# Fitting a minibinder to the face of a HupH domain

The binder covered a sheet of largely nonpolar side chains on the target, together with the neighbouring loops and helical segments, which carry several acidic residues. The target was a HupH hydrogenase expression protein C-terminal domain-containing protein from Pseudomonadota, possibly a single domain of it.

Target sequence: MPLPHGHAGSANALEELKSHIATGNARPVLTEVLAALDRLLDSGEATTIDLGAFPFGPGDERLLDELLGPGEVTATIEALGRSIVAETGVPGVWRIDHFDERGETLSRFIEVTLIPDILKTQQGDAAQGRADLAERLAAFDARSPGGQAHD

The binder was a 65-residue miniprotein with three helices.

Starting sequence: GKEEIIEKFQRVFEQFVSTPESDPEHLVLKKEVQALMKQLFKMGVSLDFFNPYYHEYRRFQRKQR

Modelled complex:
């Protein structure tokens, strides 16, 4: 059966067909996610799966998204481009997508973990944050009517 | 190889976060870092490898405020 090619609608038909391209790799990924969830539950081990490490087309993406479903938690990190961290409908299964500053995809990952590391405040950063906040509070107190504020 | 590119990335990244945004070299280093990151992602370098550098860059950004 020939592919639909027409003057006005051929680009839309081709894009629709390309949007269904699947390599068969969504199911193996989901099987690996199940094993990764076992490891997470057994020992707290986190696992990452690089969706760019093998053929993984839009049809694979669609099936993956369909079976994992949407979650309620999304974070955006603006650093060296945008990064999007989204929990799927399966708790502990996260999508992590990094983009460059032109908006092109750098990487697509699944991370199986209670909380992705990229979202975790590092202890040293929290220590610096405490010091910064103390300094800001001291400056604020110096501006209060009862303070020693003005030179 | 991959190991040599990793070592270059680490050297350039350290220069990058040691160079203030006001320095014209900062933009040159940023572009080089981003090109090396793109190359390393294509070579299958893990998410865990990059996470510390994202944290370090966020520290650098906070110091520029």

All the structures and binding effects described here, however plausible, were computed rather than measured. Each round made one swap in the best design so far and was judged against that design.

## Round 1: L47A

Binder Leu47, on helix 3, lay against Thr48, Ile96 and Phe109 in the target's sheet. Our model estimated that L47A left binding about unchanged. Alanine reached only Phe109, so the rest of leucine's packing seemed dispensable. Leucine stayed.

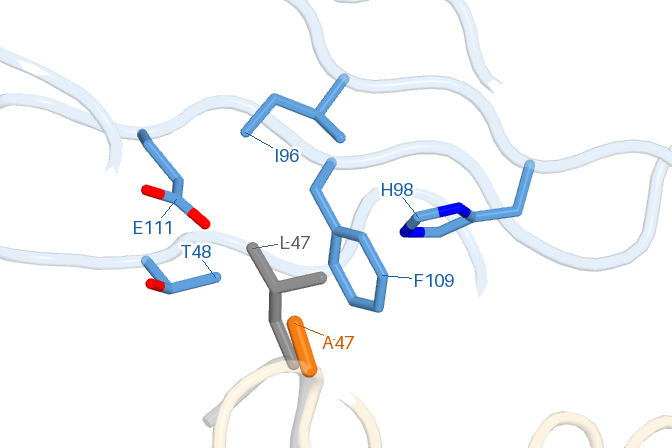
L47A beside target Thr48, Ile96 and Phe109, with the old side chain in gray, the new one in orange and target residues in blue. Dashes in these pictures mark polar contacts in a single prediction; the text counts only contacts that most of the models share.

## Round 2: R59K

Further along helix 3, binder Arg59 formed a salt bridge with target Asp125. For the R59K variant, expected binding was on par with the best design so far. Lysine only grazed Asp125, which suggested that this salt bridge added little. The swap was not kept.

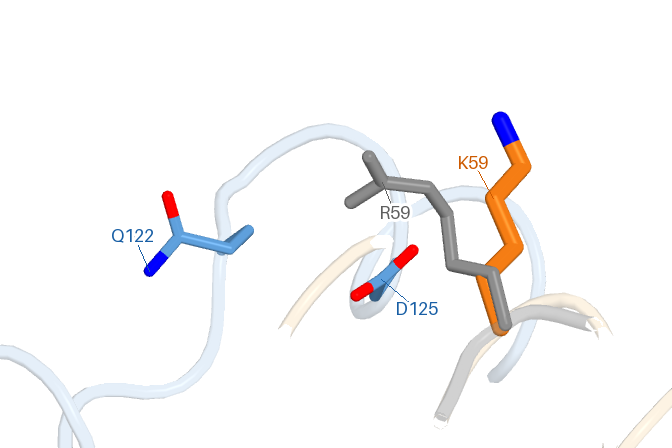
R59K with target Gln122 and Asp125.

## Round 3: S46G

Binder Ser46 sat in the loop before helix 3, just brushing target Phe109. The S46G variant was predicted to bind better and became the best design so far. Glycine made the same marginal contact, so the contacts did not explain the gain. Its backbone freedom may have eased the turn into the helix.

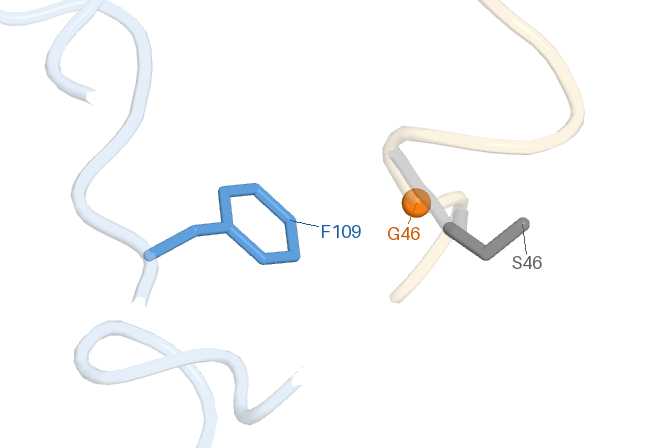
S46G next to target Phe109.

## Round 4: L47E

This swap put a charge where binder Leu47 met target Thr48, Ile96 and Phe109. In the model, L47E appeared detrimental to binding, and it was dropped. Glutamate hydrogen-bonded to target His98 but lost Thr48 and came close to target Glu111. Binder Gln34 also lost a hydrogen bond to the backbone of target Leu80. A carboxylate on a nonpolar patch, beside a like charge, probably cost more than the new bond returned.

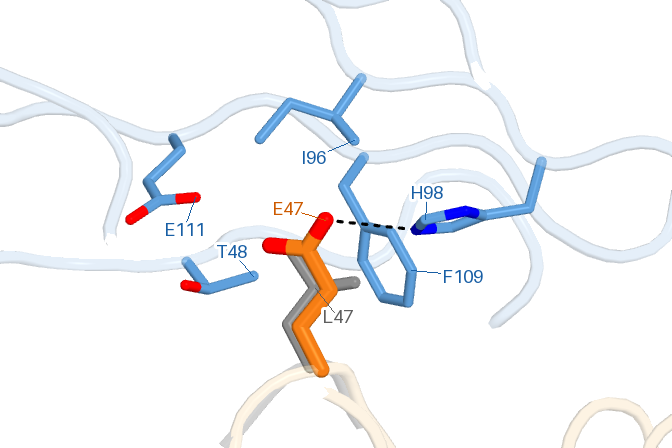
L47E among target Ile96, His98, Phe109 and Glu111.

## Round 5: L47Q

Next, a neutral amide replaced binder Leu47 over target Thr48, Ile96 and Phe109. With L47Q included, the binder was expected to underperform the best design so far, so leucine remained. Glutamine lost Thr48 and hydrogen-bonded to target His98 and Glu111. With no charge repulsion to blame, the likelier problem for both swaps was stripping water from a polar group.

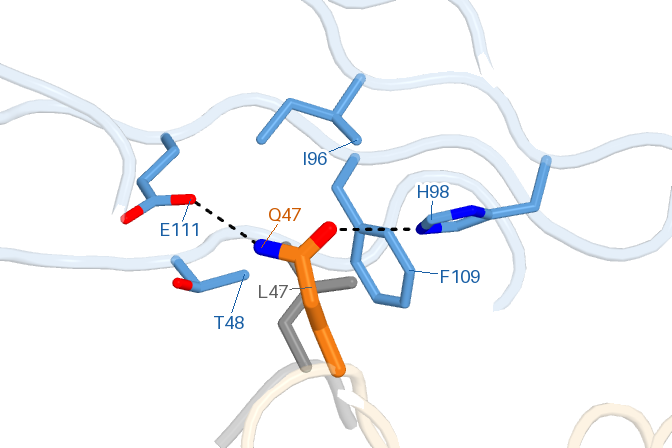
L47Q among target Thr48, Ile96, His98, Phe109 and Glu111.

## Round 6: Q61T

Binder Gln61, late in helix 3, skimmed target Glu78 and Ala79. The model estimated no real change in binding from Q61T, and it was set aside. Threonine made no lasting contact, while binder Gln34 picked up target Asp100. Position 61 looked peripheral.

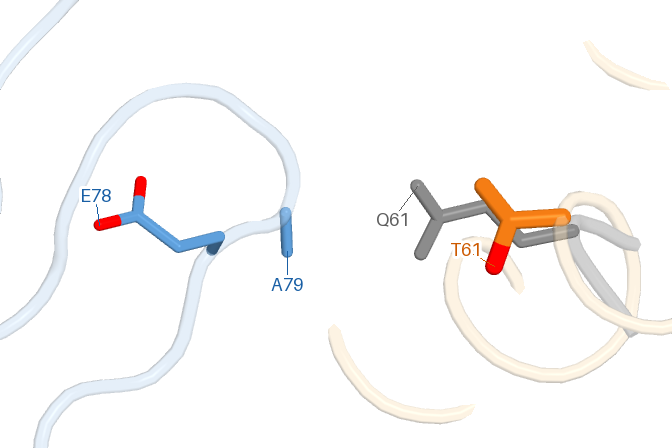
Q61T near target Glu78 and Ala79.

## Round 7: H55Q

Binder His55, in the middle of helix 3, hydrogen-bonded to target Gln122 and to both the backbone and side chain of target Asp117. It also rested on Ile118 and Gln122 of the target. For H55Q, expected binding was far weaker, and histidine was retained. The variant could not be placed reliably on the target, so its contacts were unknown. A flexible amide perhaps could not reproduce the ring's combination of packing and bond geometry.

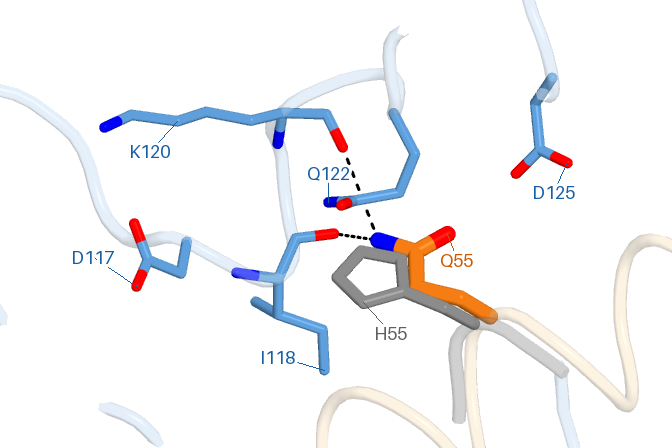
H55Q with target Asp117, Ile118 and Gln122.

## Round 8: N51H

One turn earlier, binder Asn51 made only glancing contact with target Asp117 and Ile118. The N51H variant was predicted to bind far worse and was discarded. Again, no trustworthy bound structure emerged. The larger ring may have lacked room, since even a lightly touching residue can occupy a tight space.

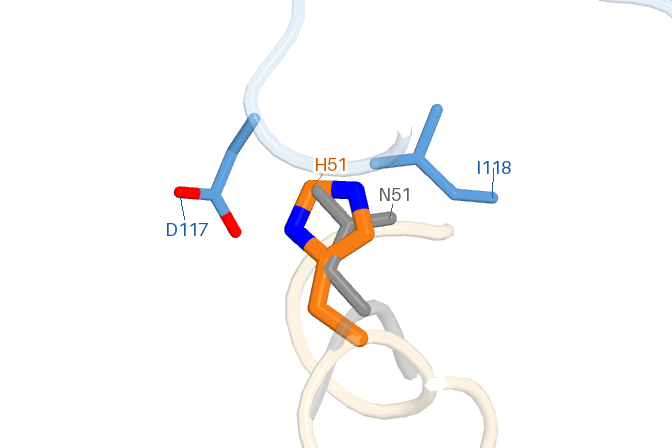
N51H with target Asp117 and Ile118.

## Round 9: R58L

Binder Arg58, on helix 3, lay at the fringe of target Ile77, Ala79 and Ile118. R58L appeared inconsequential for modelled binding and was not adopted. Leucine settled against Ile77, but hydrogen bonds were lost from binder Gln34 to the target's Leu80 backbone and from binder His55 to the target's Asp117 side chain. The changes may have cancelled.

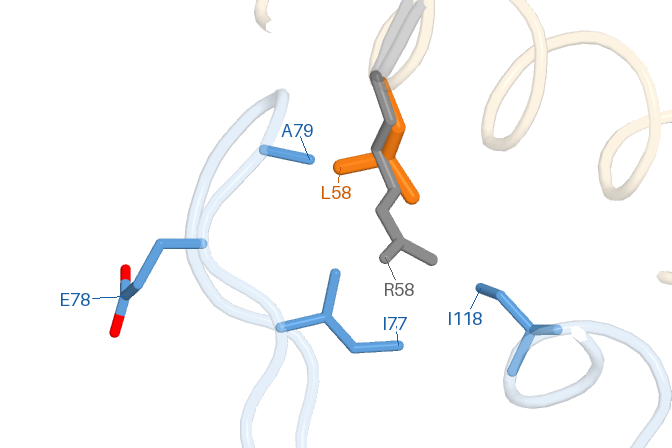
R58L beside target Ile77, Ala79 and Ile118.

## Round 10: R59N

This swap removed the charge that paired binder Arg59 with target Asp125. With R59N in place, the binder was predicted to track the best design so far closely. Asparagine still touched Asp125 without a salt bridge, again implying that the bridge was optional. Arginine stayed.

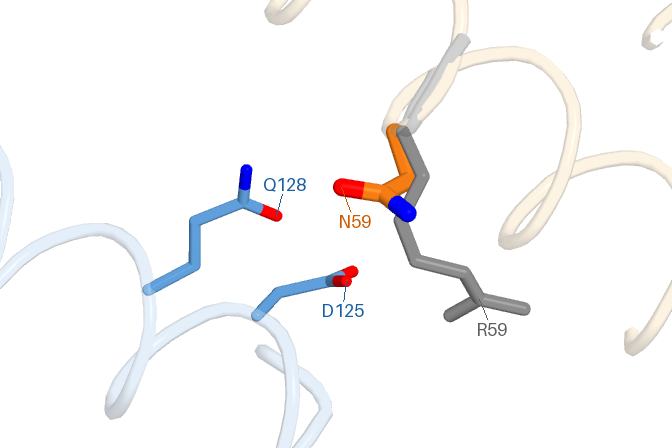
R59N with target Asp125 and Gln128.

## Round 11: K31L

Binder Lys31, on helix 2, had no stable contact with the target. Our model estimated that K31L boosted binding, and it was carried forward with S46G. Leucine leaned on target Glu101, while binder Gln34 gained packing against target Asp100 and a hydrogen bond to the Glu101 backbone. Glutamate's methylene groups offer some nonpolar surface, and covering them may have helped seat this target loop.

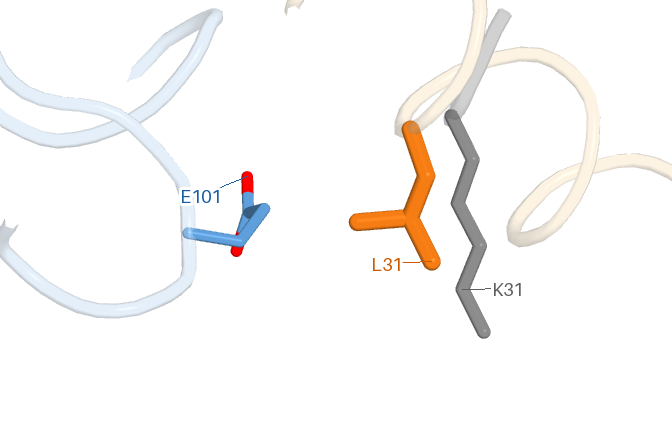
K31L next to target Glu101.

## Round 12: L47W

Here a bulky aromatic replaced binder Leu47 on target Thr48, Ile96 and Phe109. For L47W, expected binding was far weaker than that of the best design so far, and the swap was rejected. Tryptophan lay against target His98, Phe109 and Ile118 instead. Binder Lys30, Gln34 and Arg59 gained contacts, but binder Met37 left target Leu80, and binder Tyr54 and His55 lost their respective hydrogen bonds to target His98 and Gln122. The indole was probably too large and shifted the interface.

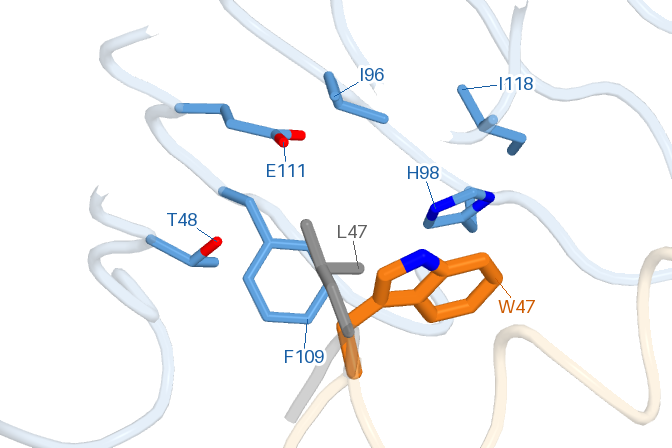
L47W among target Thr48, Ile96, His98, Phe109 and Ile118.

## Round 13: I5L

Binder Ile5, early in helix 1, lay away from the target. The I5L variant was predicted to bind about equally and was not kept. Leucine made no contact either, as one would expect for a conservative swap outside the interface.

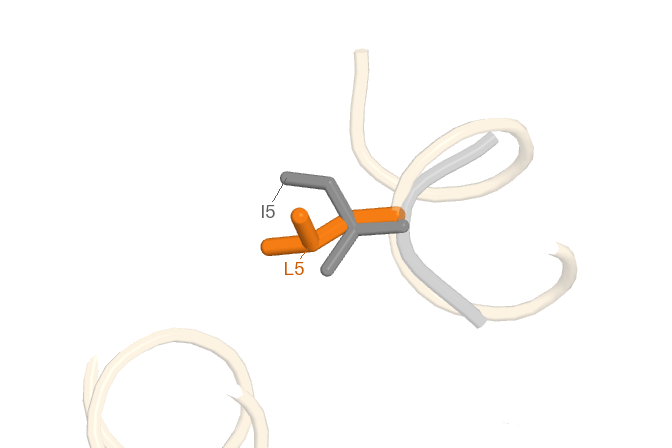
I5L, with no target residue near enough to draw.

## Round 14: F41N

Binder Phe41, on helix 2, covered Leu106, Ser107 and Phe109 along a target strand. F41N appeared detrimental to computed binding, so phenylalanine stayed. Asparagine kept Ser107 and hydrogen-bonded to target Asp50, but gave up Leu106 and Phe109. Although binder Gln34 now reached Leu106, the ring's nonpolar coverage was apparently hard to replace.

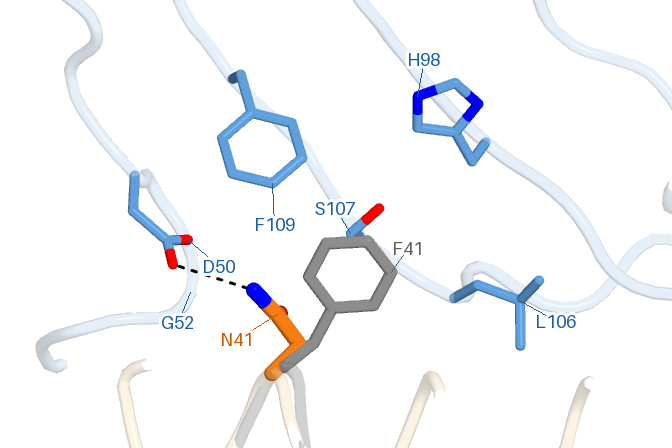
F41N with target Asp50, Leu106, Ser107 and Phe109.

## Round 15: Y57A

Binder Tyr57, on helix 3, pressed against the target loop at Ala79 and Leu80. With Y57A included, the binder was predicted to outbind the best design so far, and the swap was carried forward. Alanine kept both contacts, while binder Phe13 reached Leu80 and binder Arg58 settled onto target Ile77. Removing the ring probably let the loop sit closer to the helices.

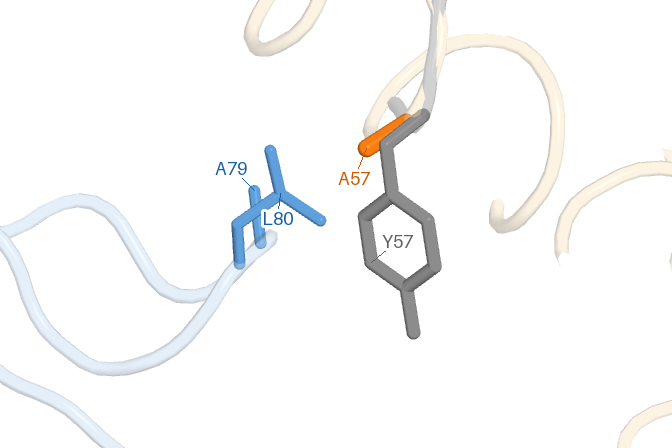
Y57A against target Ala79 and Leu80.

## Round 16: Q34I

Binder Gln34, on helix 2, touched target Asp100 and hydrogen-bonded to the target's Leu80 and Glu101 backbones and Glu101 side chain. The model estimated that Q34I made little difference to binding, and glutamine remained. Isoleucine packed against target Leu80, Asp100, Glu101 and Leu106, which plausibly made up for the lost bonds.

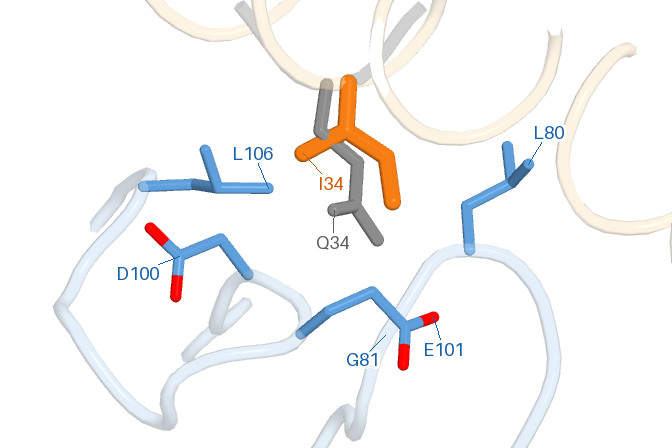
Q34I among target Leu80, Asp100, Glu101 and Leu106.

## Round 17: R62H

Binder Arg62, near the end of helix 3, also formed a salt bridge with target Asp125. For R62H, expected binding matched the best design so far, which stood. Histidine left Asp125 and merely brushed target Arg136. Binder Arg59 may have sufficed, or this edge may simply have contributed little.

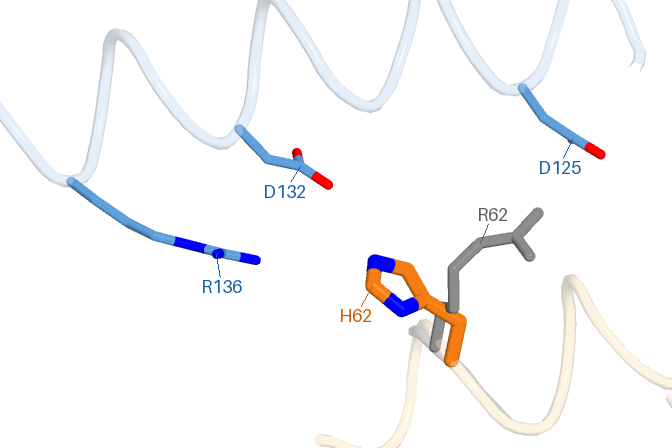
R62H near target Asp125, Asp132 and Arg136.

## Round 18: K30T

Binder Lys30, on helix 2, made a salt bridge with target Glu101 and a hydrogen bond to the target's Ala79 backbone. The K30T variant was predicted to bind about as well and was not adopted. Threonine kept only the packing against Glu101. Binder Phe13 and Ala57 lost target Leu80, but binder Val33 gained it and binder Gln34 and Gln61 added packing nearby, perhaps compensating.

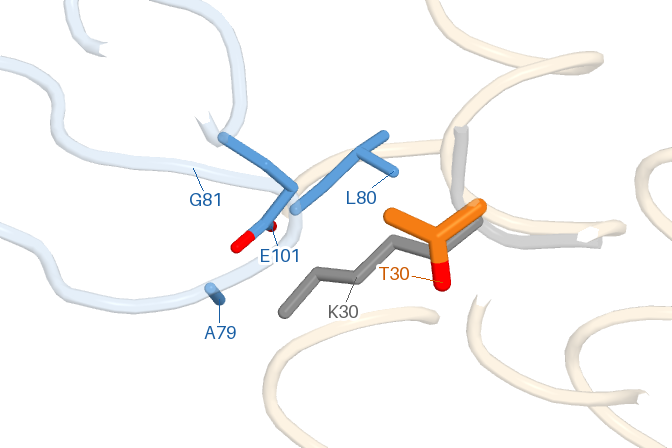
K30T with target Ala79, Leu80 and Glu101.

## Round 19: R58E

Binder Arg58 now rested on target Ile77, and this swap reversed its charge. R58E appeared neutral for predicted binding and was left out. Glutamate kept the Ile77 contact, and binder Gln61 gained a hydrogen bond to the target's Ala79 backbone. With leucine also tolerated earlier, charge seemed unimportant here.

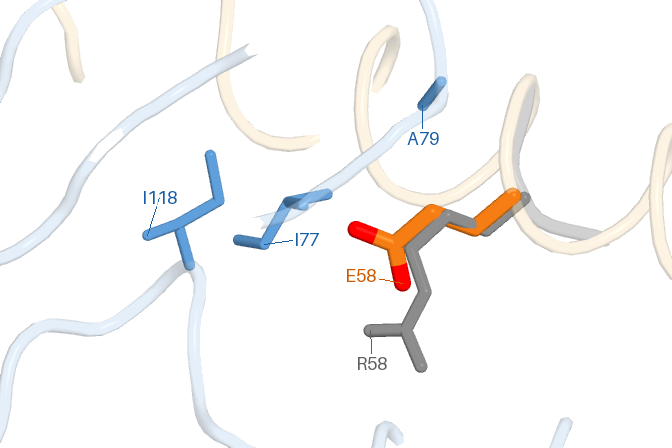
R58E beside target Ile77, Ala79 and Ile118.

## What this target wants from a binder

The highest-ranked design combined S46G, K31L and Y57A, and was predicted to bind far better than the start, with a confidently modelled interface.

Final sequence: GKEEIIEKFQRVFEQFVSTPESDPEHLVLKLEVQALMKQLFKMGVGLDFFNPYYHEARRFQRKQR

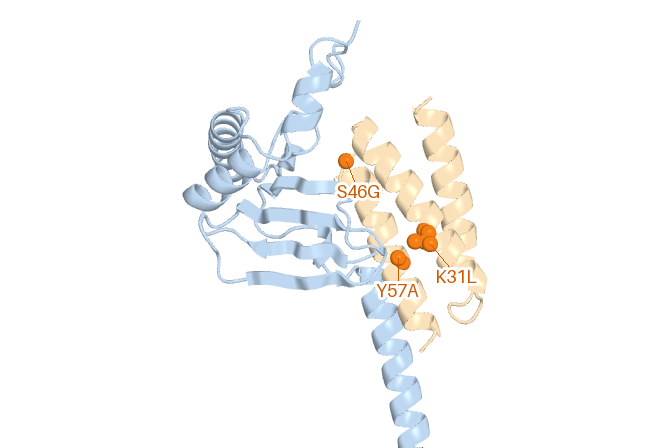
The final complex, with the target in pale blue, the binder in pale orange and the side chains that differ from the start as orange spheres.

Over the target's sheet, the predictions favored nonpolar binder side chains: phenylalanine at 41 and a small or medium aliphatic residue at 47. Polar replacements fared worse despite new hydrogen bonds, and tryptophan at 47 fared far worse. Near target Asp117 and Ile118, they favored keeping binder His55 and avoiding histidine in place of Asn51.

Around the target's loops, they favored alanine at binder position 57 and leucine at 31, along with glycine in the binder's own loop at 46. Binder Phe13, Phe16, Met37 and Tyr54 surrounded target Leu80, and binder Lys38 paired with target Glu104, though none of these was swapped. Binder positions 30, 34, 58, 59, 61 and 62 each tolerated change, so the predictions favored a close, uncrowded fit over any single salt bridge tested.